Mutating a nanobody against a DUF4224 protein

The target is a DUF4224 domain-containing protein from Betaproteobacteria, and the sequence used here may be just one domain of it.

Target sequence: MSEFLSREDVVILTGRKRATAQITALRSMGVPYLVNAAGNPVVPVAVITGIFRQPEKISHSGWQSAKVQHG

The binder is a nanobody (VHH) that starts as: QVQLQESGGGLVQAGGSLRLSCAASGHTSSRYVTGWFRQAPGKEREFVGAILLSRGITSYADSVKDRFTISRDNAKNTVYLEMNNLKPEDTAVYYCAAKDPGSPLTLREGAFAYWGQGTQVTVSS

Predicted starting complex, target first:
Amino acid sequence: MSEFLSREDVVILTGRKRATAQITALRSMGVPYLVNAAGNPVVPVAVITGIFRQPEKISHSGWQSAKVQHG
Amino acid sequence: QVQLQESGGGLVQAGGSLRLSCAASGHTSSRYVTGWFRQAPGKEREFVGAILLSRGITSYADSVKDRFTISRDNAKNTVYLEMNNLKPEDTAVYYCAAKDPGSPLTLREGAFAYWGQGTQVTVSS
């Protein structure tokens, strides 16, 4: 798998096609990004998939970290 | 501009299984994360699980981990919630939700812009 989101993935993530608009959106979303030599944003896949693999930021009073052993 | 419609809810005995569907229409190419939430009477809505549509990566609330499975059929713009070994405490209205482009990168319910109307799941003992 690619270590970075494809160009299409960045369009889907930000809703923007132009690099400057994509960068603006990524900043307001709080998404870390790199800028390549052509001026385009590049987003590591791990930034996106990390919210799925390490739910500590998702875990709070509304849906608990209660382990499978409870249920 | 995405419309979501849940289906597949109903009455099922404890220990049973049920599959919910979340069909998307409209600007479906802008979807990237679909989440499932549920709300029991008198309780706050709680996260059940979510899927990253492009890669199929899932996350689940601890209370349903190993019993529920989320999958997708991108050709049909549909996400599924397979619920196994159902318990009376799983009784709730189940909602699917989708993030809009540019929304905060989190799975909290406030980060989801589009919501279905919900489908009732009732688990009898």

The site is largely helical and includes target I12, L13, M29, V45, I48, I51 and F52, along with neighbouring loops. The nanobody meets it with its three variable loops, CDR1, CDR2 and CDR3. Numbering runs sequentially along each chain and follows no antibody scheme.

All structures and binding outcomes here are computed predictions, and none has been measured. Each round mutates the template, meaning the best design so far.

Round 1. What does S30F in CDR1 do? Prediction: Binding is essentially unchanged in the model. Binder S30 only grazes target I12, and the phenylalanine finds no lasting partner, so the larger side chain appears to add nothing. The starting design remains the template.

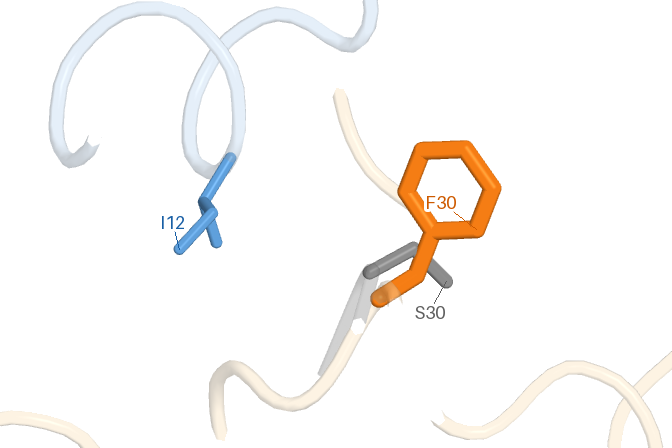
S30F near target I12, with the old side chain in gray, the new one in orange and the target in blue. Here and below, any dashes link polar atoms that lie close in one sampled model; only those that persist from model to model count as bonds in the text.

Round 2. How does L105M in CDR3 fare? Prediction: It ranks about level with the template and is not kept. Binder L105 lies against target V31, V47, I48 and I51. In a shifted pose, methionine gives up V47, adds target L13 and M29, and forms a backbone hydrogen bond with M29. Binder R55 gains a hydrogen bond to the target F4 backbone, while binder L107 loses target I51. A flexible hydrophobic chain seems an even trade here.

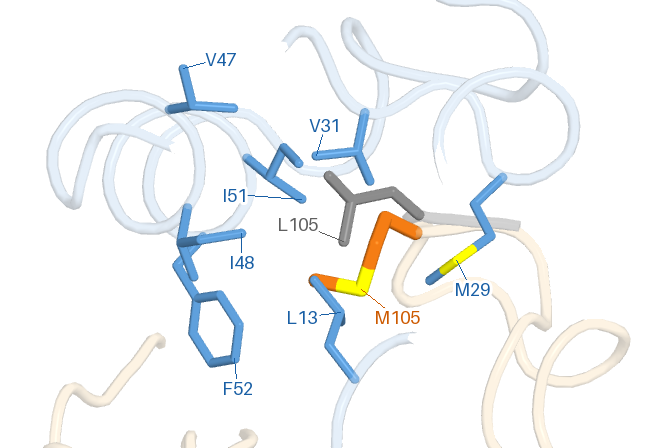
L105M among target L13, M29, V31, V47, I48, I51 and F52.

Round 3. What about L105K at the same position? Prediction: The variant is a poorer predicted binder and is dropped. It has no reliable pose, so its contacts are unknown. A likely cause is the cost of burying a charge in the hydrophobic patch that leucine covers.

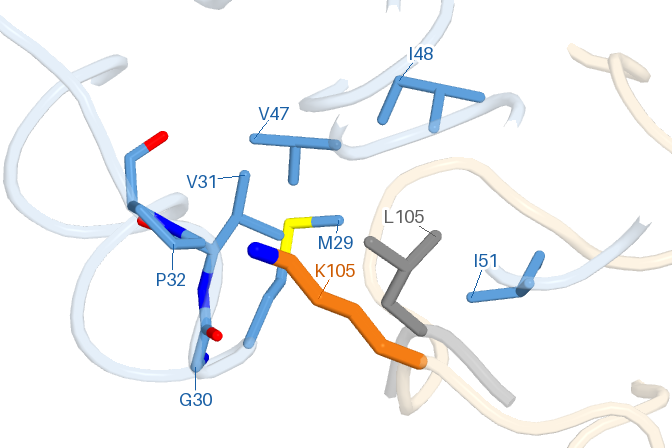
L105K laid onto the template's pose, near target M29, V31, V47, I48 and I51.

Round 4. What follows from S103Y in CDR3? Prediction: The variant underperforms in silico, and the template stands. Binder S103 just brushes target M29, and with tyrosine the complex becomes uncertain. So light a contact does not explain the loss, though the loop may accommodate a large ring poorly.

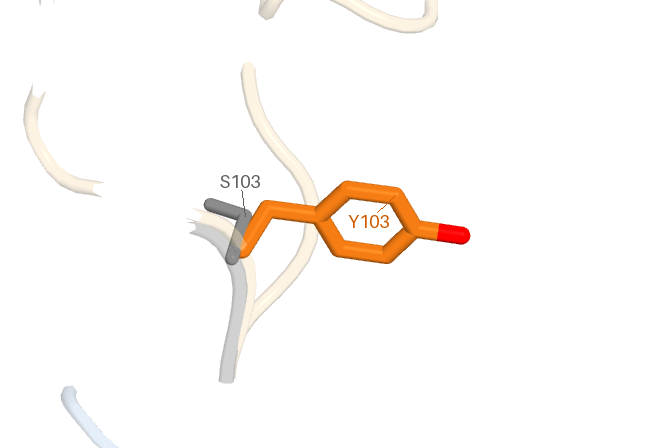
S103Y, with no target residue near enough to be drawn.

Round 5. How does the CDR3 pair G102Y/L105F compare? Prediction: It ranks worse and is set aside. In the template, binder G102 hydrogen bonds to target L13, backbone to backbone, while binder L105 covers the patch around target I48. The variant cannot be placed with confidence. Either ring could crowd the interface, and their effects cannot be separated.

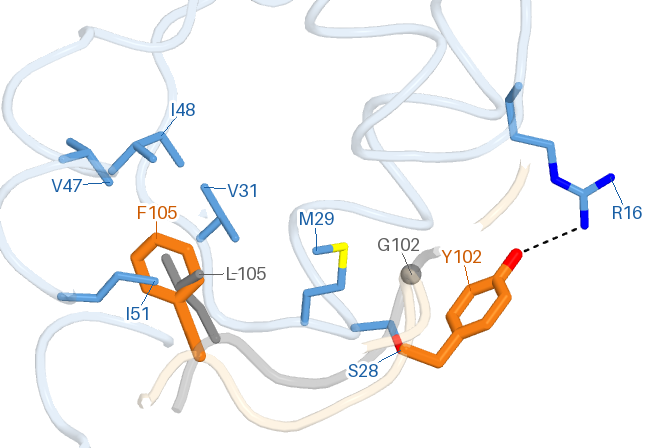
G102Y/L105F with target R16, S28, M29, V31, V47, I48 and I51.

Round 6. What is the effect of P101V in CDR3? Prediction: Computed affinity falls, so valine is not adopted. Binder P101 rests on target G15, whereas the variant has no well-defined binding mode. Valine branches close to the backbone and may fit badly where the two chains approach each other.

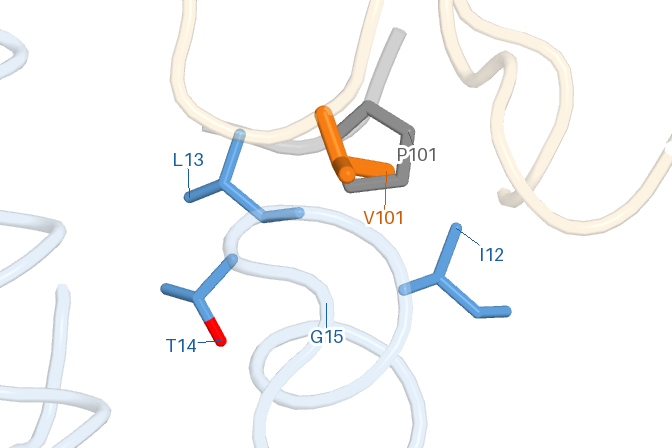
P101V beside target I12, L13, T14 and G15.

Round 7. What happens with Y32S/S59L, in CDR1 and CDR2? Prediction: Modelled binding is reduced, and neither mutation is kept. Binder Y32 leans on target I12 and L13, and binder S59 both touches target F52 and hydrogen bonds to its backbone. No dependable pose emerges for the variant. Serine offers less hydrophobic surface than tyrosine, and leucine has no hydroxyl for that bond, so either change could be responsible.

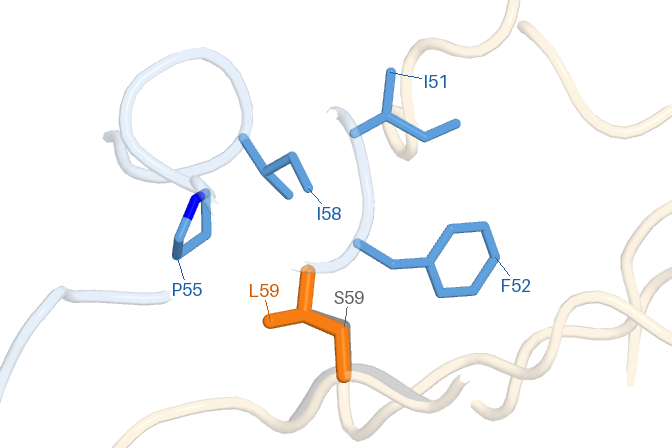
S59L laid onto the template's pose, near target I51, F52, P55 and I58.

Round 8. Where does Y32L in CDR1 rank? Prediction: It comes out about even, leaving the template as it is. Leucine covers target I12 and L13 as tyrosine does, which suggests that this spot needs hydrophobic bulk more than a ring. Elsewhere, binder S54 gains a hydrogen bond to target D9 and binder L105 reaches target L13, while binder R55 leaves target V45.

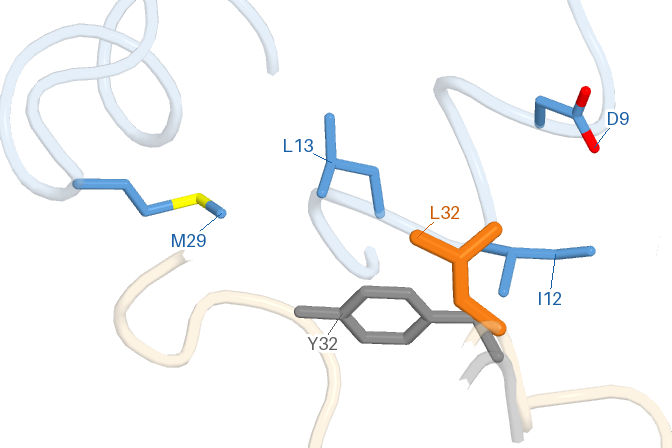
Y32L with target D9, I12, L13 and M29.

Round 9. What does S29N/P101V, in CDR1 and CDR3, produce? Prediction: It gives a poorer predicted binder, which is discarded. Binder S29 has only a glancing contact with target I12, binder P101 sits on target G15, and the variant's placement is unresolved. P101V already ranks worse alone, so it could account for the result without S29N.

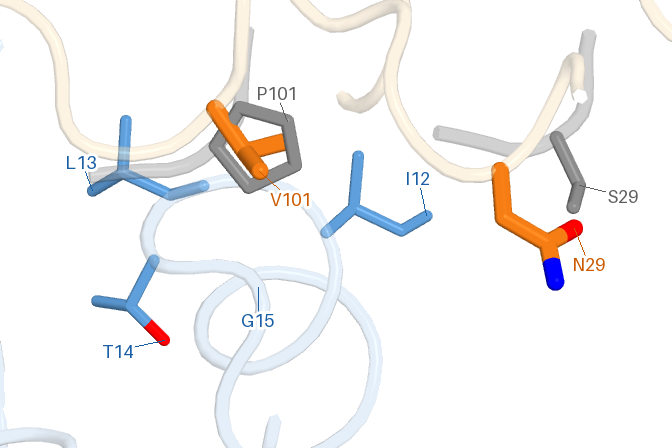
S29N/P101V near target I12, L13, T14 and G15.

Round 10. How does the design respond to G102N in CDR3? Prediction: Expected affinity falls, and glycine stays. The template's backbone hydrogen bond to target L13 cannot be traced in the variant, whose pose is uncertain. Glycine has no side chain and adopts unusual backbone angles, and either property may let the loop come close enough to make that bond.

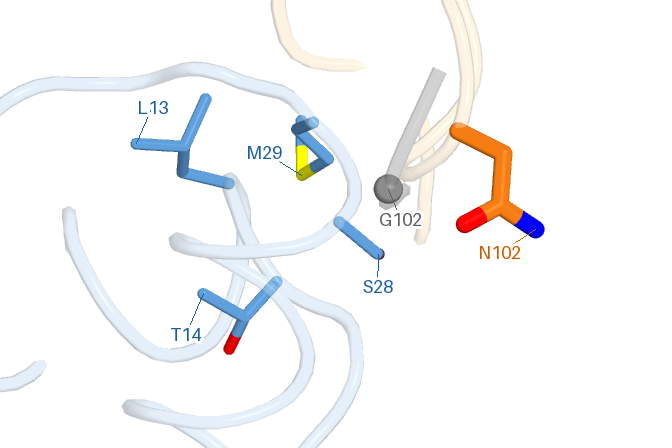
G102N with target L13, T14, S28 and M29.

Round 11. What comes of R31G/V33I in CDR1? Prediction: Modelled binding is about the same, and the pair is not carried forward. Glycine gives up the faint contact of binder R31 with target I12, and isoleucine meets target F52 as valine does. Binder R55 trades its contact with target V45 for hydrogen bonds to the backbone of target S2 and F4. The arginine at binder position 31 seems dispensable.

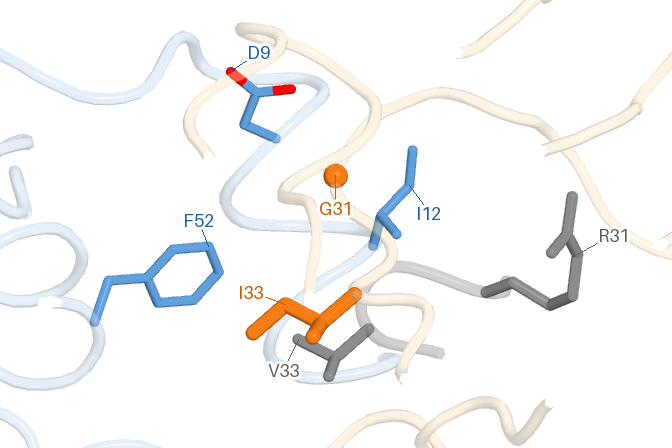
R31G/V33I with target D9, I12 and F52.

Round 12. How does P104W in CDR3 perform? Prediction: It underperforms the template in silico and is dropped. Binder P104 only skims target M29, and the tryptophan variant yields no trustworthy complex. The contacts offer little explanation, but proline may help shape the loop, or tryptophan may be too large.

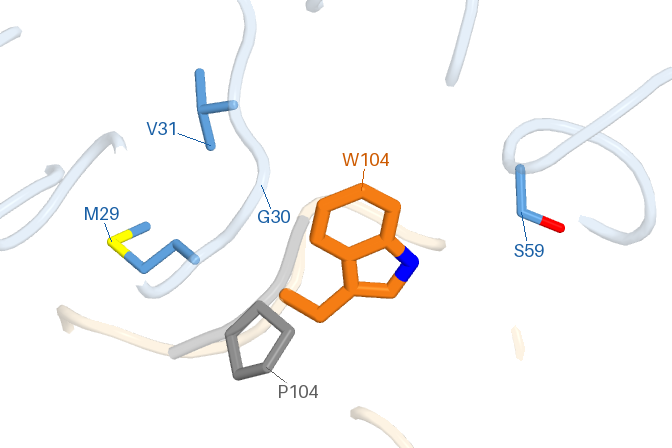
P104W near target M29, G30, V31 and S59.

Round 13. What is the effect of L52Y/L107F, in CDR2 and CDR3? Prediction: Computed affinity rises, and this design becomes the template. Binder Y52 keeps leucine's contacts with target I48 and F52 and also reaches target L5. Binder F107 stays on target F52 but lacks leucine's contact with target I51. The pose shifts: binder R55 hydrogen bonds to the backbone of target S2 and F4, and binder I57 picks up target I48 as binder L105 loses it. Aromatic rings may suit the surface around target F52, although neither mutation can be credited alone.

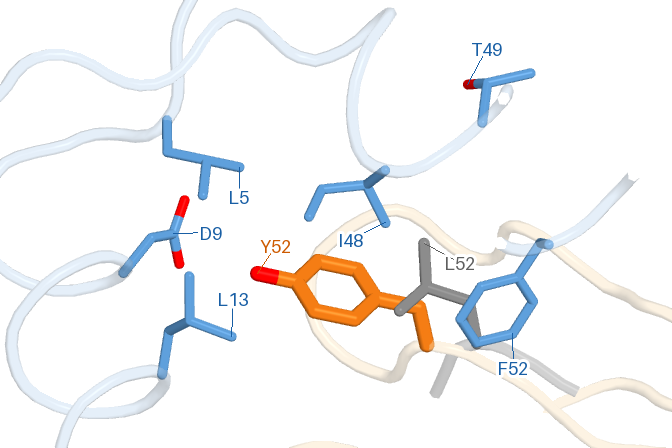
L52Y among target L5, D9, L13, I48, T49 and F52.

Round 14. How does V33I/P104V, in CDR1 and CDR3, fare? Prediction: It ranks worse than the new template and is not kept. Before the change, binder V33 touches target F52 and binder P104 has no stable partner. Afterwards the pose is unreliable. Rounds 11 and 12 point to the loss of proline as the likelier cause, though isoleucine could fit differently in this template.

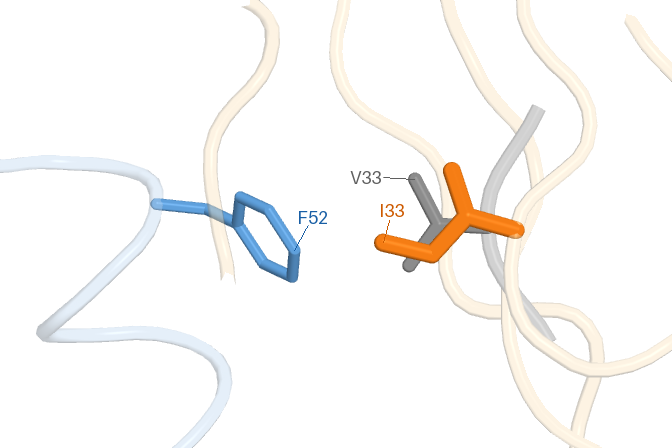
V33I beside target F52.

Round 15. What about S29F/F107I, also in CDR1 and CDR3? Prediction: Modelled binding is reduced, so the template holds. Binder S29 hardly reaches target I12, while binder F107 presses on target F52. The variant settles into no clear pose. Losing the contact between two rings is a plausible cause, but the added bulk in CDR1 may also matter.

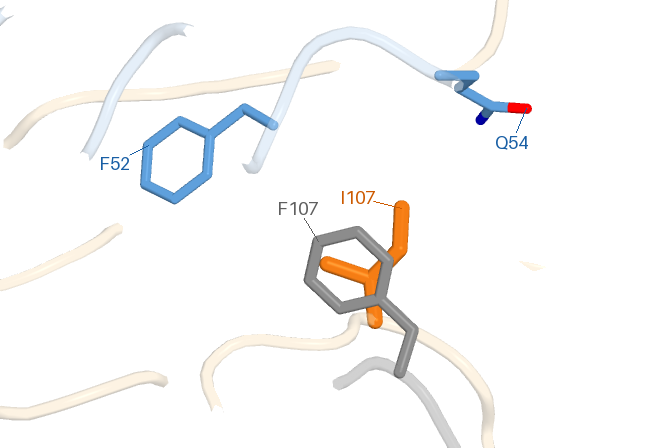
F107I near target F52 and Q54.

Round 16. What does A50L/S103F, in CDR2 and CDR3, do? Prediction: It ranks far worse and is rejected. Binder A50 and S103 make only marginal contact with target F52 and M29 respectively, and the variant cannot be reliably positioned. Both mutations enlarge small residues and may cause crowding. S103F echoes round 4, but the share due to A50L is unknown.

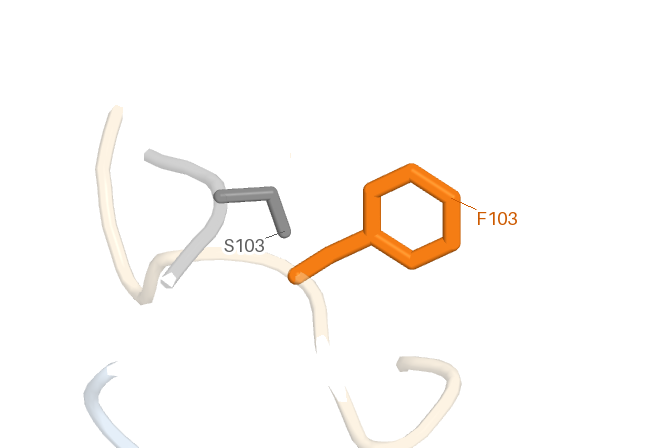
S103F, with no target residue close enough to appear.

Round 17. What follows from P101S in CDR3? Prediction: The variant is a better predicted binder and takes over as the template. Proline's contact with target G15 gives way to a hydrogen bond from serine to the backbone of target I12, while binder V33 loses touch with target F52. Given the result for valine, this position seems to favor a small polar residue that can pair with the target's backbone.

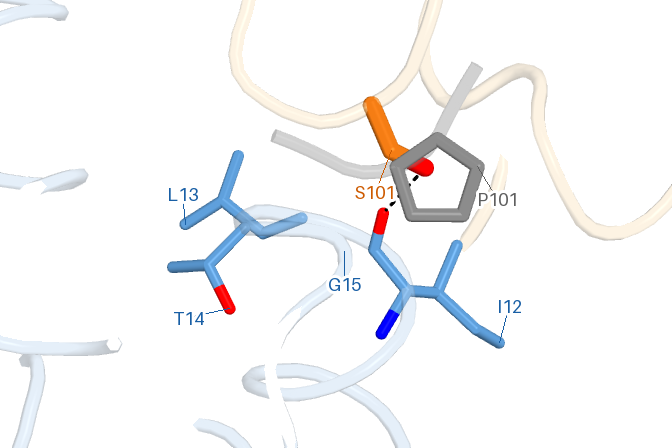
P101S beside target I12, L13, T14 and G15.

Round 18. How does R55W/T106S, in CDR2 and CDR3, compare? Prediction: It outperforms the template in silico, and both mutations are kept. In the template, binder R55 hydrogen bonds to the backbone of target S2 and F4 and forms a salt bridge with target D9. Tryptophan instead lies against target E3, L5 and V45 and hydrogen bonds to D9. Binder S106 retains only a trace of threonine's contact with target I58, and binder L105 loses both target V31 and a backbone hydrogen bond with target M29. The broad indole ring, which buries surface while still donating a hydrogen bond, may explain the gain, but neither mutation is tested alone.

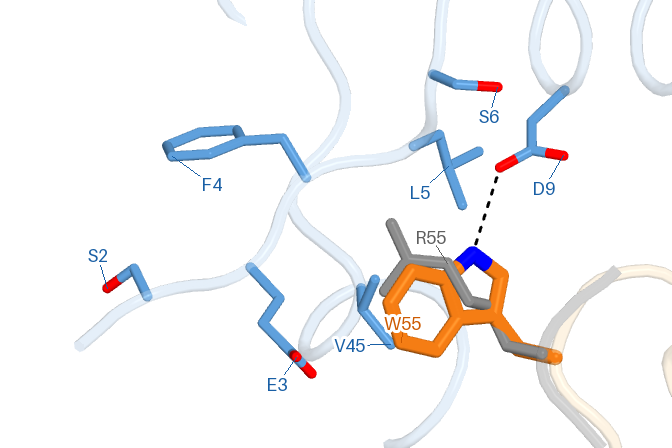
R55W with target S2, E3, F4, L5, S6, D9 and V45.

The best design overall carries L52Y/R55W/P101S/T106S/L107F. It ranks far better than the starting nanobody, and its interface is predicted with confidence.

Final sequence: QVQLQESGGGLVQAGGSLRLSCAASGHTSSRYVTGWFRQAPGKEREFVGAIYLSWGITSYADSVKDRFTISRDNAKNTVYLEMNNLKPEDTAVYYCAAKDSGSPLSFREGAFAYWGQGTQVTVSS

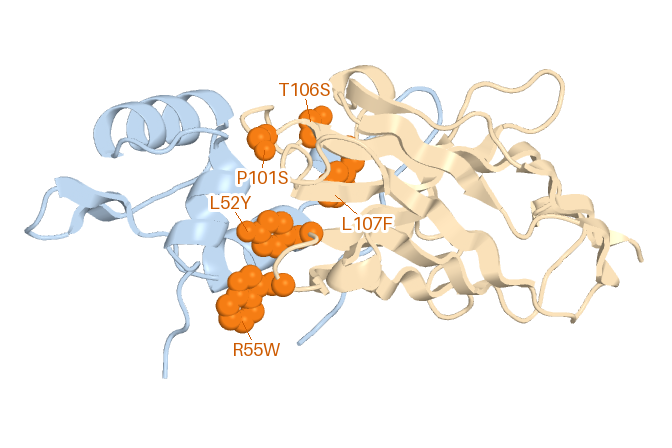
The whole final complex, with the target in pale blue, the binder in pale orange and the side chains that differ from the start as orange spheres.

What does this target want from a binder? The predictions favor hydrophobic cover around target F52, supplied in the final design by binder V33, Y52, I57 and F107, with binder S59 bonding to the F52 backbone. Aromatic residues at binder positions 52, 55 and 107 all belong to favorable pairs of mutations, and the first two extend the interface to target L5. Binder position 32, facing target I12 and L13, accepts tyrosine or leucine. Position 105, against target I51, accepts leucine or methionine.

The predictions also favor well-placed hydrogen bonds: binder S54 and W55 to target D9, and the small binder residues S101 and G102 to the backbone of target I12 and L13. In the binder, they argue against lysine at 105, valine at 101, replacing G102 or P104, and large rings at 103. Y32S/S59L, S29F/F107I and especially A50L/S103F are disfavored as pairs, with each mutation's share unresolved.